Designing a minibinder for a Nocardioides DUF3349 protein

How can a small helical protein grip a surface that mixes charged side chains, nonpolar patches and exposed backbone? Burying nonpolar atoms is generally favorable, but polar groups that lose their water need new partners. Our target, a DUF3349 domain-containing protein from Nocardioides, poses this problem across its helices and loops.

Target sequence: MSTSPVSRVLEWLKAGYPQGIPPADYPPVLGVLRRKLTDEEIEAIADELALQSVSAGDVPVTAEDIRSMVRSHAFQRCTSEDLTRVSGLLASGGWPLEADLG

Starting binder, 89 residues: SREVLRRVLRALEAREARMRDDQAESERVFAEVREILRRASRDRRLAPANREMFRKLLRLAREERHAIPSVIPYVIIRAINRVKAMIAQ

Here is the predicted structure of the unmutated complex.
Amino acid sequence: MSTSPVSRVLEWLKAGYPQGIPPADYPPVLGVLRRKLTDEEIEAIADELALQSVSAGDVPVTAEDIRSMVRSHAFQRCTSEDLTRVSGLLASGGWPLEADLG
Amino acid sequence: SREVLRRVLRALEAREARMRDDQAESERVFAEVREILRRASRDRRLAPANREMFRKLLRLAREERHAIPSVIPYVIIRAINRVKAMIAQ
């Protein structure tokens, strides 16, 4: 039974998003994760992150989509409103987030 | 058909790069992306499964037509990754 930091992050994502992560929430979720994890750490769990998505849909988010989002610096386009909303959802699932969101 | 897919890939990559560089162009670039997807979805040189994926991508892009600018680049990235997968088949 592993209690690695990565496993704990994934458990908190499941708790914050019990119905799955909507595709549109992946960019701000990644933005919040970067406060605790390096880009390399996020890329290393891309498969597990993709499994947290809402399962229905014509074009589900894939691990390669997540890696591409990390590498492209696409997080610069997230609004502070989206980051705050997603931070609140993750905090309700147990994620120890910083109070100051940029 | 790989040549056709490579042309689609380059076209999408150029649009993704323009959108990264100039957010003011977001609506114009996204309209161009939708047109690229539409033409690919009807290109008989492509396998039926690839045409169907382009139809799914086009629907996604149309549903996000009024999307907040922060979401638009991710639709293009997801399209690029599907075309790369088609080429790798």
């Amino acid at each position: 039974m592993s209690t690695s930091p990565v496993s704990r992050v994934l458990e908190w994502l499941k708790a914050g998003y019990p119905q799955g992560i909507p595709p549109a929430d992946y960019p701000p979720v990644l933005g919040v994760l970067r406060r605790k994890l390096t880009d390399e750490e996020i890329e290393a769990i891309a498969d597990e992150l993709a499994l947290q998505s809402v399962s229905a849909g014509d074009v589900p988010v894939t691990a390669e989509d997540i890696r591409s989002m990390v590498r492209s610096h696409a997080f610069q386009r997230c609004t502070s409103e989206d980051l705050t909303r997603v931070s609140g959802l993750l905090a309700s699932g147990g994620w120890p987030l910083e109070a100051d969101l940029g | 058909s790989r040549e056709v897919l490579r042309r689609v890939l380059r076209a999408l990559e150029a649009r993704e790069a323009r959108m990264r560089d100039d957010q003011a162009e977001s609506e114009r670039v996204f309209a161009e992306v939708r047109e690229i997807l539409r033409r690919a979805s009807r290109d008989r040189r492509l396998a039926p499964a690839n045409r169907e994926m382009f139809r799914k991508l086009l629907r996604l892009a149309r549903e996000e037509r009024h999307a907040i600018p922060s979401v638009i680049p991710y639709v293009i990235i997801r399209a690029i990754n599907r075309v790369k997968a088609m080429i790798a088949q």

None of these binders has been made or assayed, and all structures and outcomes are computed. Each round compares a variant of the binder with the current lead, initially the starting design.

Problem: In round 1, what does Y74Q do in the binder's fourth helix?

Solution: Predicted affinity falls sharply. Tyr74 lies against target Pro27, Met69 and Ala74 and hydrogen-bonds to the Ala74 backbone. The glutamine variant has no reliable placement, probably because the aromatic ring is missing.

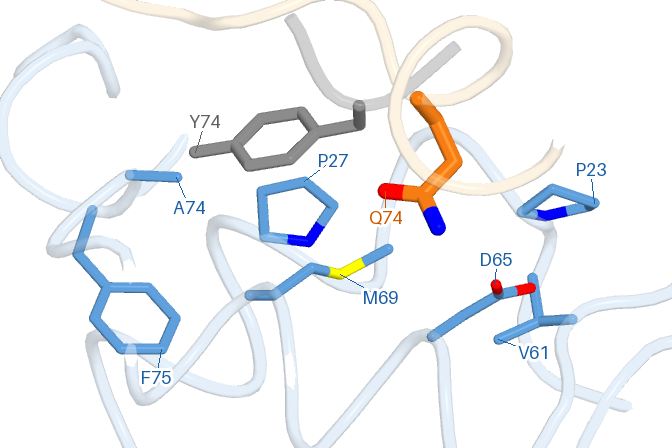
Y74Q overlaid on the earlier pose near target Pro27, Met69 and Ala74, with the old side chain gray, the new orange and the target blue. The close-ups each come from a single predicted structure, whose polar contacts are dashed; the description keeps to bonds found in a majority of the models.

Problem: Round 2 pairs R59T in helix 3 with R82K in helix 4. What follows?

Solution: The modelled interface deteriorates greatly, leaving the pose uncertain. In the lead, Arg59 forms a salt bridge with target Asp58, while Arg82 bridges to target Asp65, touches Val59 and hydrogen-bonds to the Pro60 backbone. Lysine keeps the charge with fewer bonding options, but either substitution could be responsible.

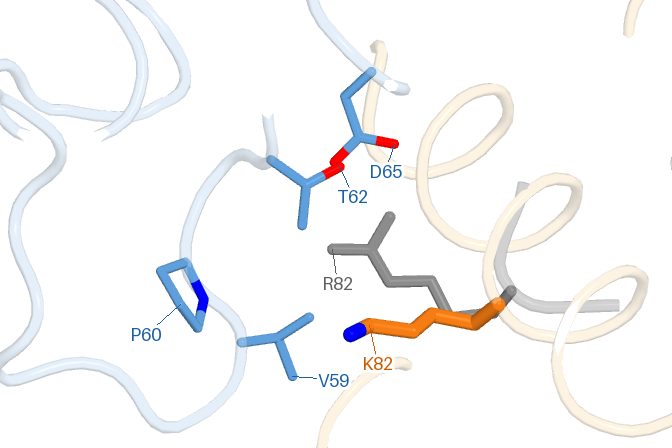
R82K beside target Val59, Pro60 and Asp65.

Problem: How does R82F fare alone in round 3?

Solution: The calculation strongly disfavors it and finds no dependable pose. Phenylalanine can reproduce neither Arg82's salt bridge nor its hydrogen bond, suggesting that these polar contacts matter.

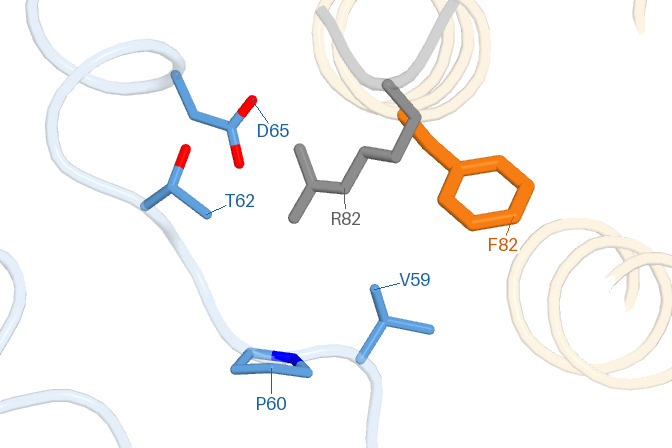
R82F with target Val59, Pro60 and Asp65.

Problem: What if round 4 combines Q23V, in helix 2, with R82I?

Solution: The modelled interaction gets much weaker, and its geometry is unresolved. Gln23 originally rests against target Arg77. Isoleucine lacks Arg82's polar tip, a plausible cause, though valine may contribute.

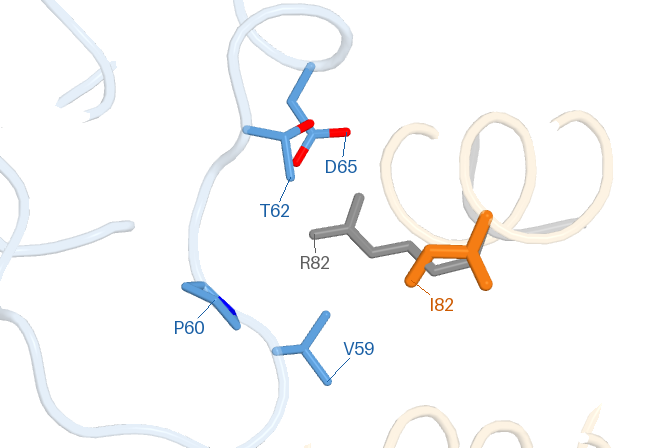
R82I overlaid on the earlier pose near target Pro60 and Asp65.

Problem: Round 5 places I77Y in helix 4. How is the larger side chain received?

Solution: Predicted affinity falls. Ile77 only grazes target Asp65, Ser68 and Ser72, whereas tyrosine presses against both serines. The added contact does not explain the decline, though the rigid ring may fit awkwardly.

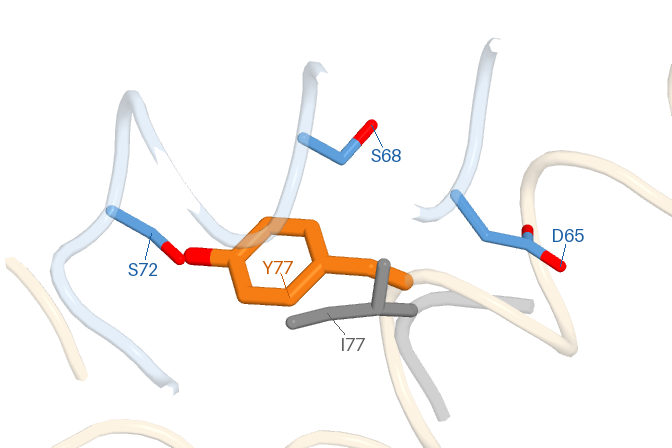
I77Y beside target Asp65, Ser68 and Ser72.

Problem: N81Q lengthens a helix 4 amide by one carbon in round 6. Does that matter?

Solution: The predicted effect is strongly negative. Asn81 hydrogen-bonds to target Asp65, Ser68 and the Glu64 backbone. The variant cannot be placed reliably, perhaps because glutamine overshoots this network.

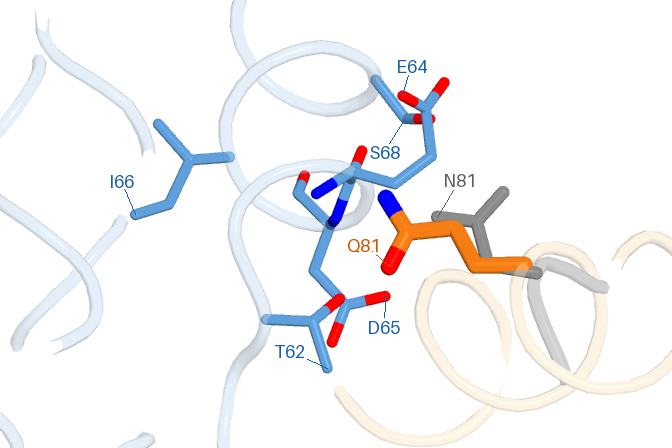
N81Q overlaid on the earlier pose near target Glu64, Asp65 and Ser68.

Problem: What comes of E16L in helix 1 and L57E in helix 3 in round 7?

Solution: Predicted affinity drops steeply, with no settled pose. In the lead, Glu16 merely brushes target Ser72, while Leu57 covers target Val59. A charge beside that valine may be costly, but the two effects are not separated.

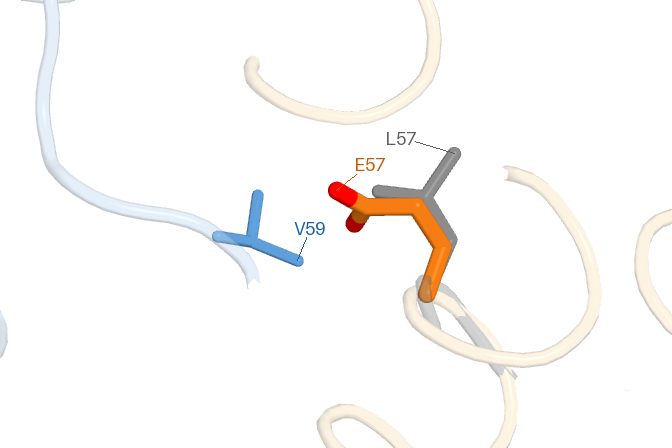
L57E overlaid on the earlier pose beside target Val59.

Problem: Round 8 joins K56I, in helix 3, to R82I. What is the result?

Solution: The pair is heavily disfavored by the calculation and lacks a clear docking arrangement. It replaces Lys56, which leans on target Asp58, although losing Arg82 may be explanation enough.

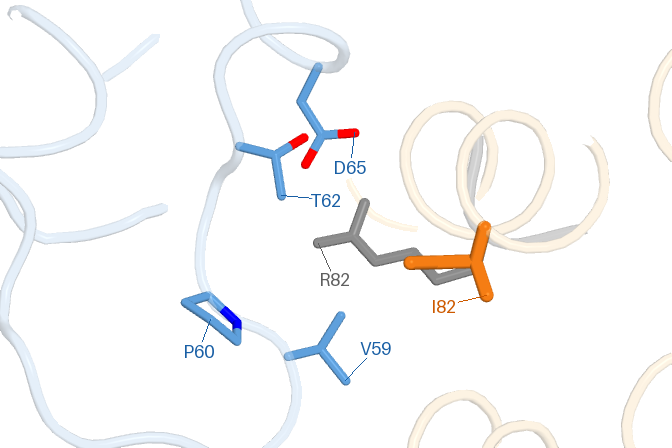
R82I overlaid on the earlier pose near target Val59, Pro60 and Asp65.

Problem: How does helix 4 respond to R78W in round 9?

Solution: The modelled interface deteriorates severely. Arg78 forms a salt bridge with target Asp65 and hydrogen-bonds to the Val59 backbone. Tryptophan instead touches target Pro23, Tyr26, Val61, Asp65 and Met69, while binder Gln23 and Leu57 lose their contacts. Broader packing apparently cannot repay these losses.

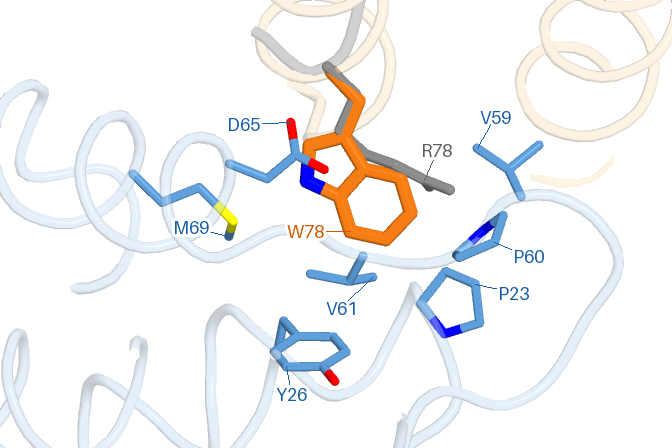
R78W among target Pro23, Tyr26, Val59, Val61, Asp65 and Met69.

Problem: Round 10 removes two negative charges through E16I and the loop substitution D21A. What happens?

Solution: The modelled interaction becomes far weaker, with no trustworthy pose. Glu16 scarcely reaches the target and Asp21 has no steady partner there, so the contacts leave this unexplained.

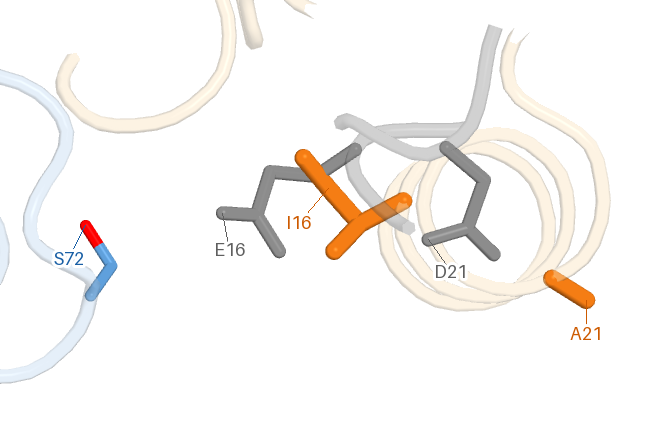
E16I and D21A with target Ser72.

Problem: What does flexible methionine do as I77M in round 11?

Solution: Predicted affinity is about unchanged. Met77 settles against target Ser68 and Met69, and binder Tyr74 gains contact with target Pro23, but binder Asn81 loses its bond to the target's Glu64 backbone. These shifts may cancel.

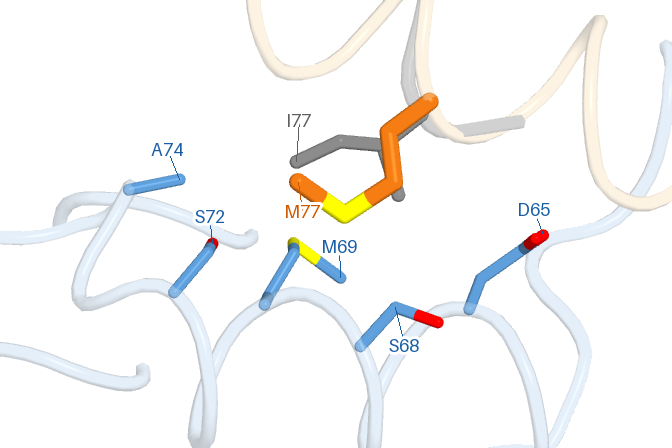
I77M beside target Ser68 and Met69.

Problem: How do K56R and N81Y fare together in round 12?

Solution: Their predicted effect is very negative, and the binder's position becomes uncertain. Arginine preserves Lys56's charge, whereas bulky tyrosine seems unlikely to reproduce Asn81's hydrogen bonds. N81Y is the likelier cause, though it is not isolated.

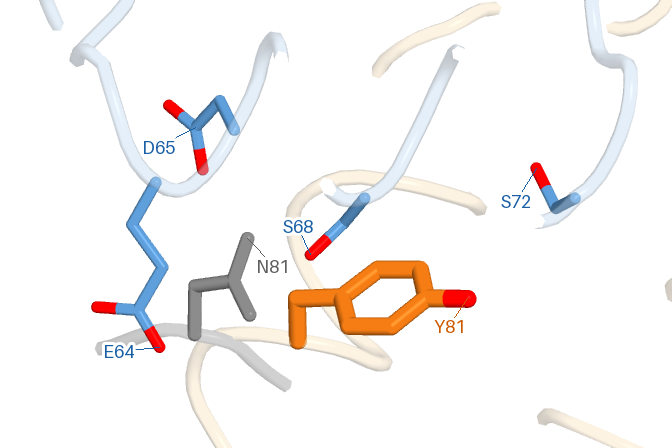
N81Y near target Glu64, Asp65 and Ser68.

Problem: Round 13 tries R82T. Can a small polar residue serve here?

Solution: Predicted affinity plunges, and no convincing pose emerges. Threonine is neutral and presumably too short to reach Arg82's target partners, Pro60 and Asp65.

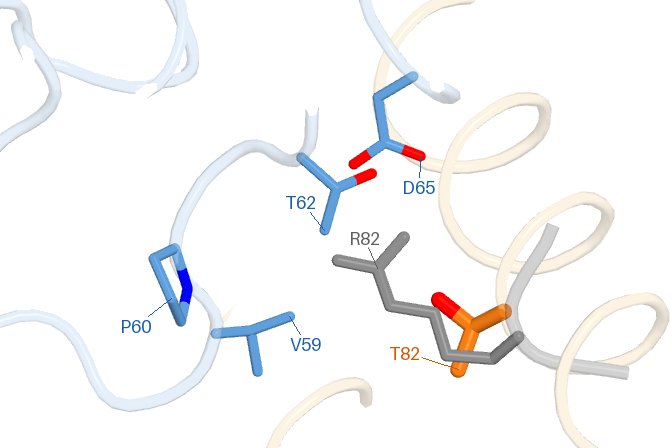
R82T with target Pro60 and Asp65.

Problem: What about replacing another arginine, through R59H, in round 14?

Solution: The modelled interaction holds about level, and the starting design remains the current lead. His59 has no steady target contact, so the salt bridge to target Asp58 appears dispensable. This points toward R82K as the trouble in round 2.

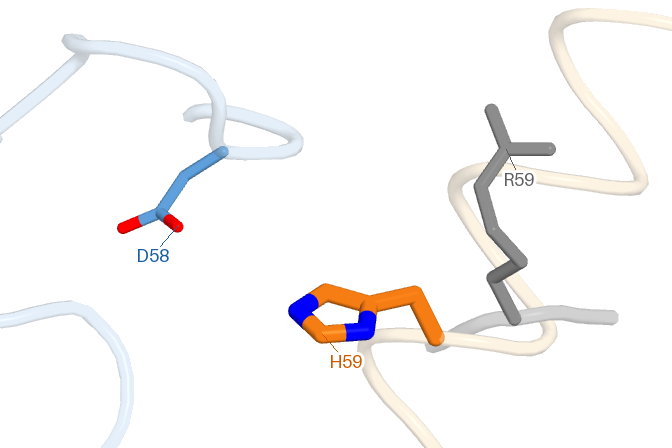
R59H with target Asp58.

Problem: Round 15 combines the loop substitution R20T with Y74F. Which way does it go?

Solution: Predicted affinity rises greatly, and this variant becomes the current lead. Phe74 gives up the hydrogen bond to target Ala74 and nestles among target Tyr26, Pro27, Val61, Asp65 and Met69. Target Arg77 loses its backbone bond with binder residue 20 and its contact with binder Gln23, but gains a salt bridge to binder Asp21. Binder Ile77 also closes on target Ser68. The ring may sit better without its hydroxyl, though neither substitution can be credited alone.

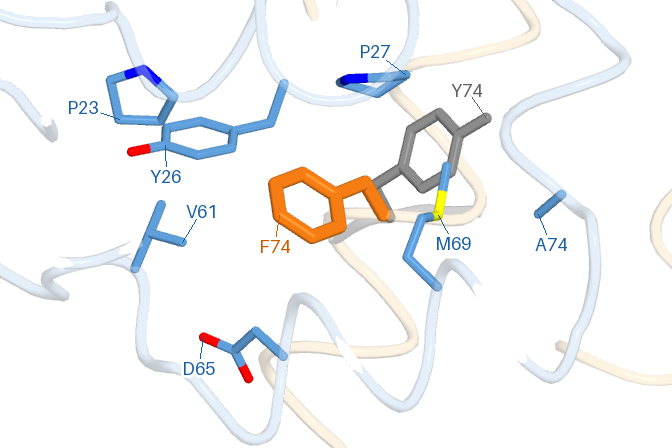
Y74F among target Tyr26, Pro27, Val61, Asp65 and Met69.

Problem: On this new lead, what does K56S do in round 16?

Solution: Its predicted effect is neutral, and it is not kept. Serine touches target Asp58 as lysine does, and binder Pro69 gains contact with target Thr79. The positive charge seems unnecessary.

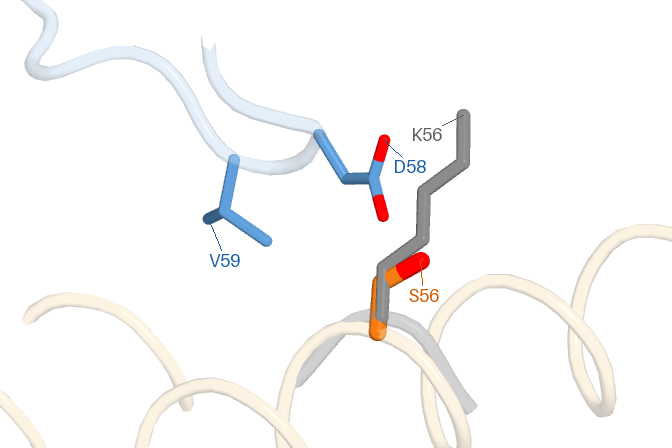
K56S beside target Asp58 and Val59.

Problem: Round 17 makes helix 4 more polar with V71T and I72H. What is the effect?

Solution: The calculation shows no real preference, so the lead stands. Val71 only skims target Ala24 and Pro27, and Ile72 has no steady target contact. Neither replacement engages the target, so little seems to be at stake.

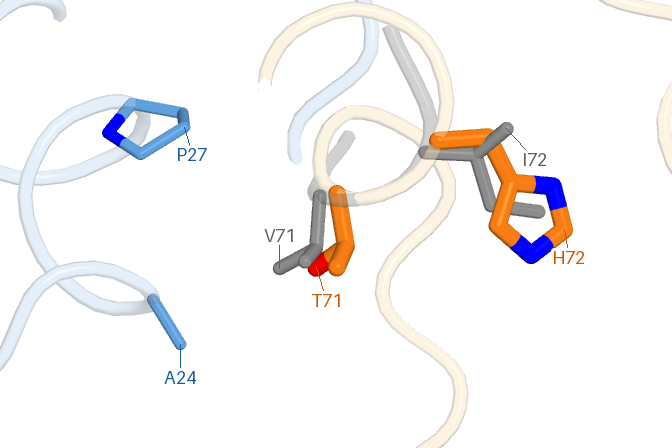
V71T and I72H with target Ala24 and Pro27.

Problem: What happens with P73S, in helix 4, in round 18?

Solution: The modelled interface improves, and the substitution joins the current lead. Pro73 rests on target Ala74, whereas serine hydrogen-bonds to target Arg77. That arginine switches its salt bridge from binder Asp21 to Glu16, and binder Ile68 meets target Cys78. The new bond may help, as may relieving the helix of a proline.

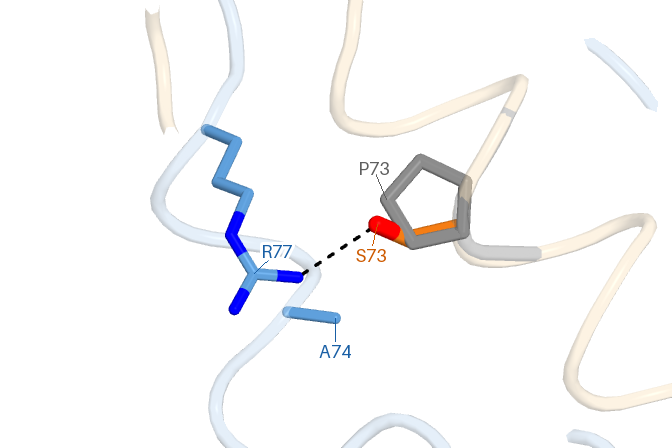
P73S beside target Ala74 and Arg77.

Problem: How does an amide fare as I77Q in round 19?

Solution: Predicted affinity hardly moves, and isoleucine stays. Glutamine retains the packing against target Ser68 and Met69 and adds hydrogen bonds to target Ser72 and the Met69 backbone. These may only repay the cost of shedding water.

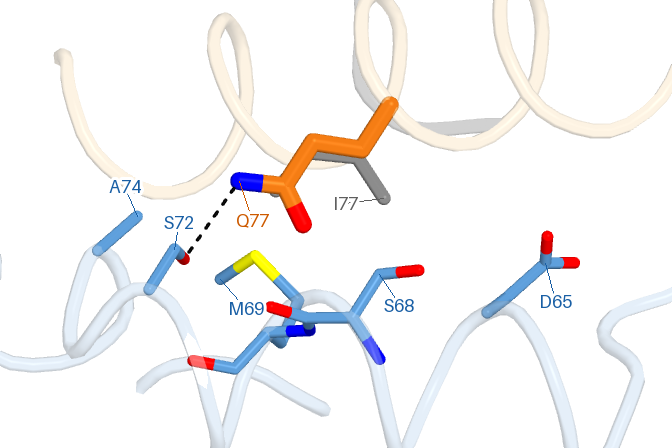
I77Q near target Ser68, Met69 and Ser72.

The best design of the series is that of round 18, carrying R20T, P73S and Y74F. Its interface is confidently modelled, and its predicted affinity is far above that of the start.

Final sequence: SREVLRRVLRALEAREARMTDDQAESERVFAEVREILRRASRDRRLAPANREMFRKLLRLAREERHAIPSVISFVIIRAINRVKAMIAQ

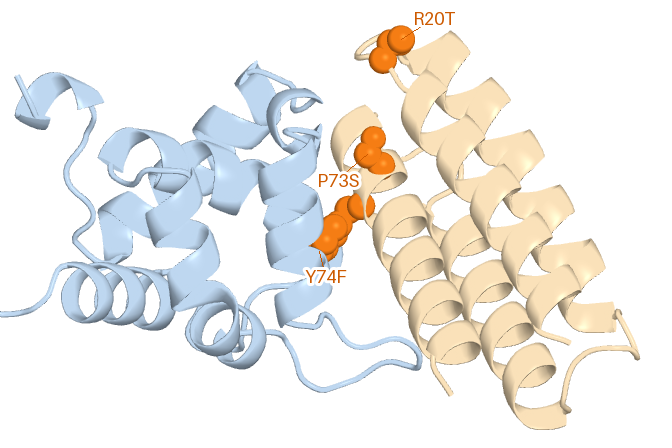
The final complex, with the target pale blue, the binder pale orange and side chains that differ from the start as orange spheres.

The predictions favor an interface carried by the binder's fourth helix. They call for an aromatic ring at position 74 against the target patch around Pro27 and Met69, with phenylalanine, tried alongside Thr20, ranking best. They also favor binder Arg78, Asn81 and Arg82, which each engage both target Asp65 and nearby backbone, and serine over proline at binder position 73, facing target Arg77.

Binder positions 56, 59, 71 and 72 tolerate some change, and position 77 accepts isoleucine, methionine or glutamine more readily than tyrosine. The calculations argue against removing the ring at 74, lengthening Asn81, or trading the arginines at 78 and 82 for uncharged side chains. Paired substitutions also suggest caution about putting a charge at 57 or making Glu16 and Asp21 nonpolar.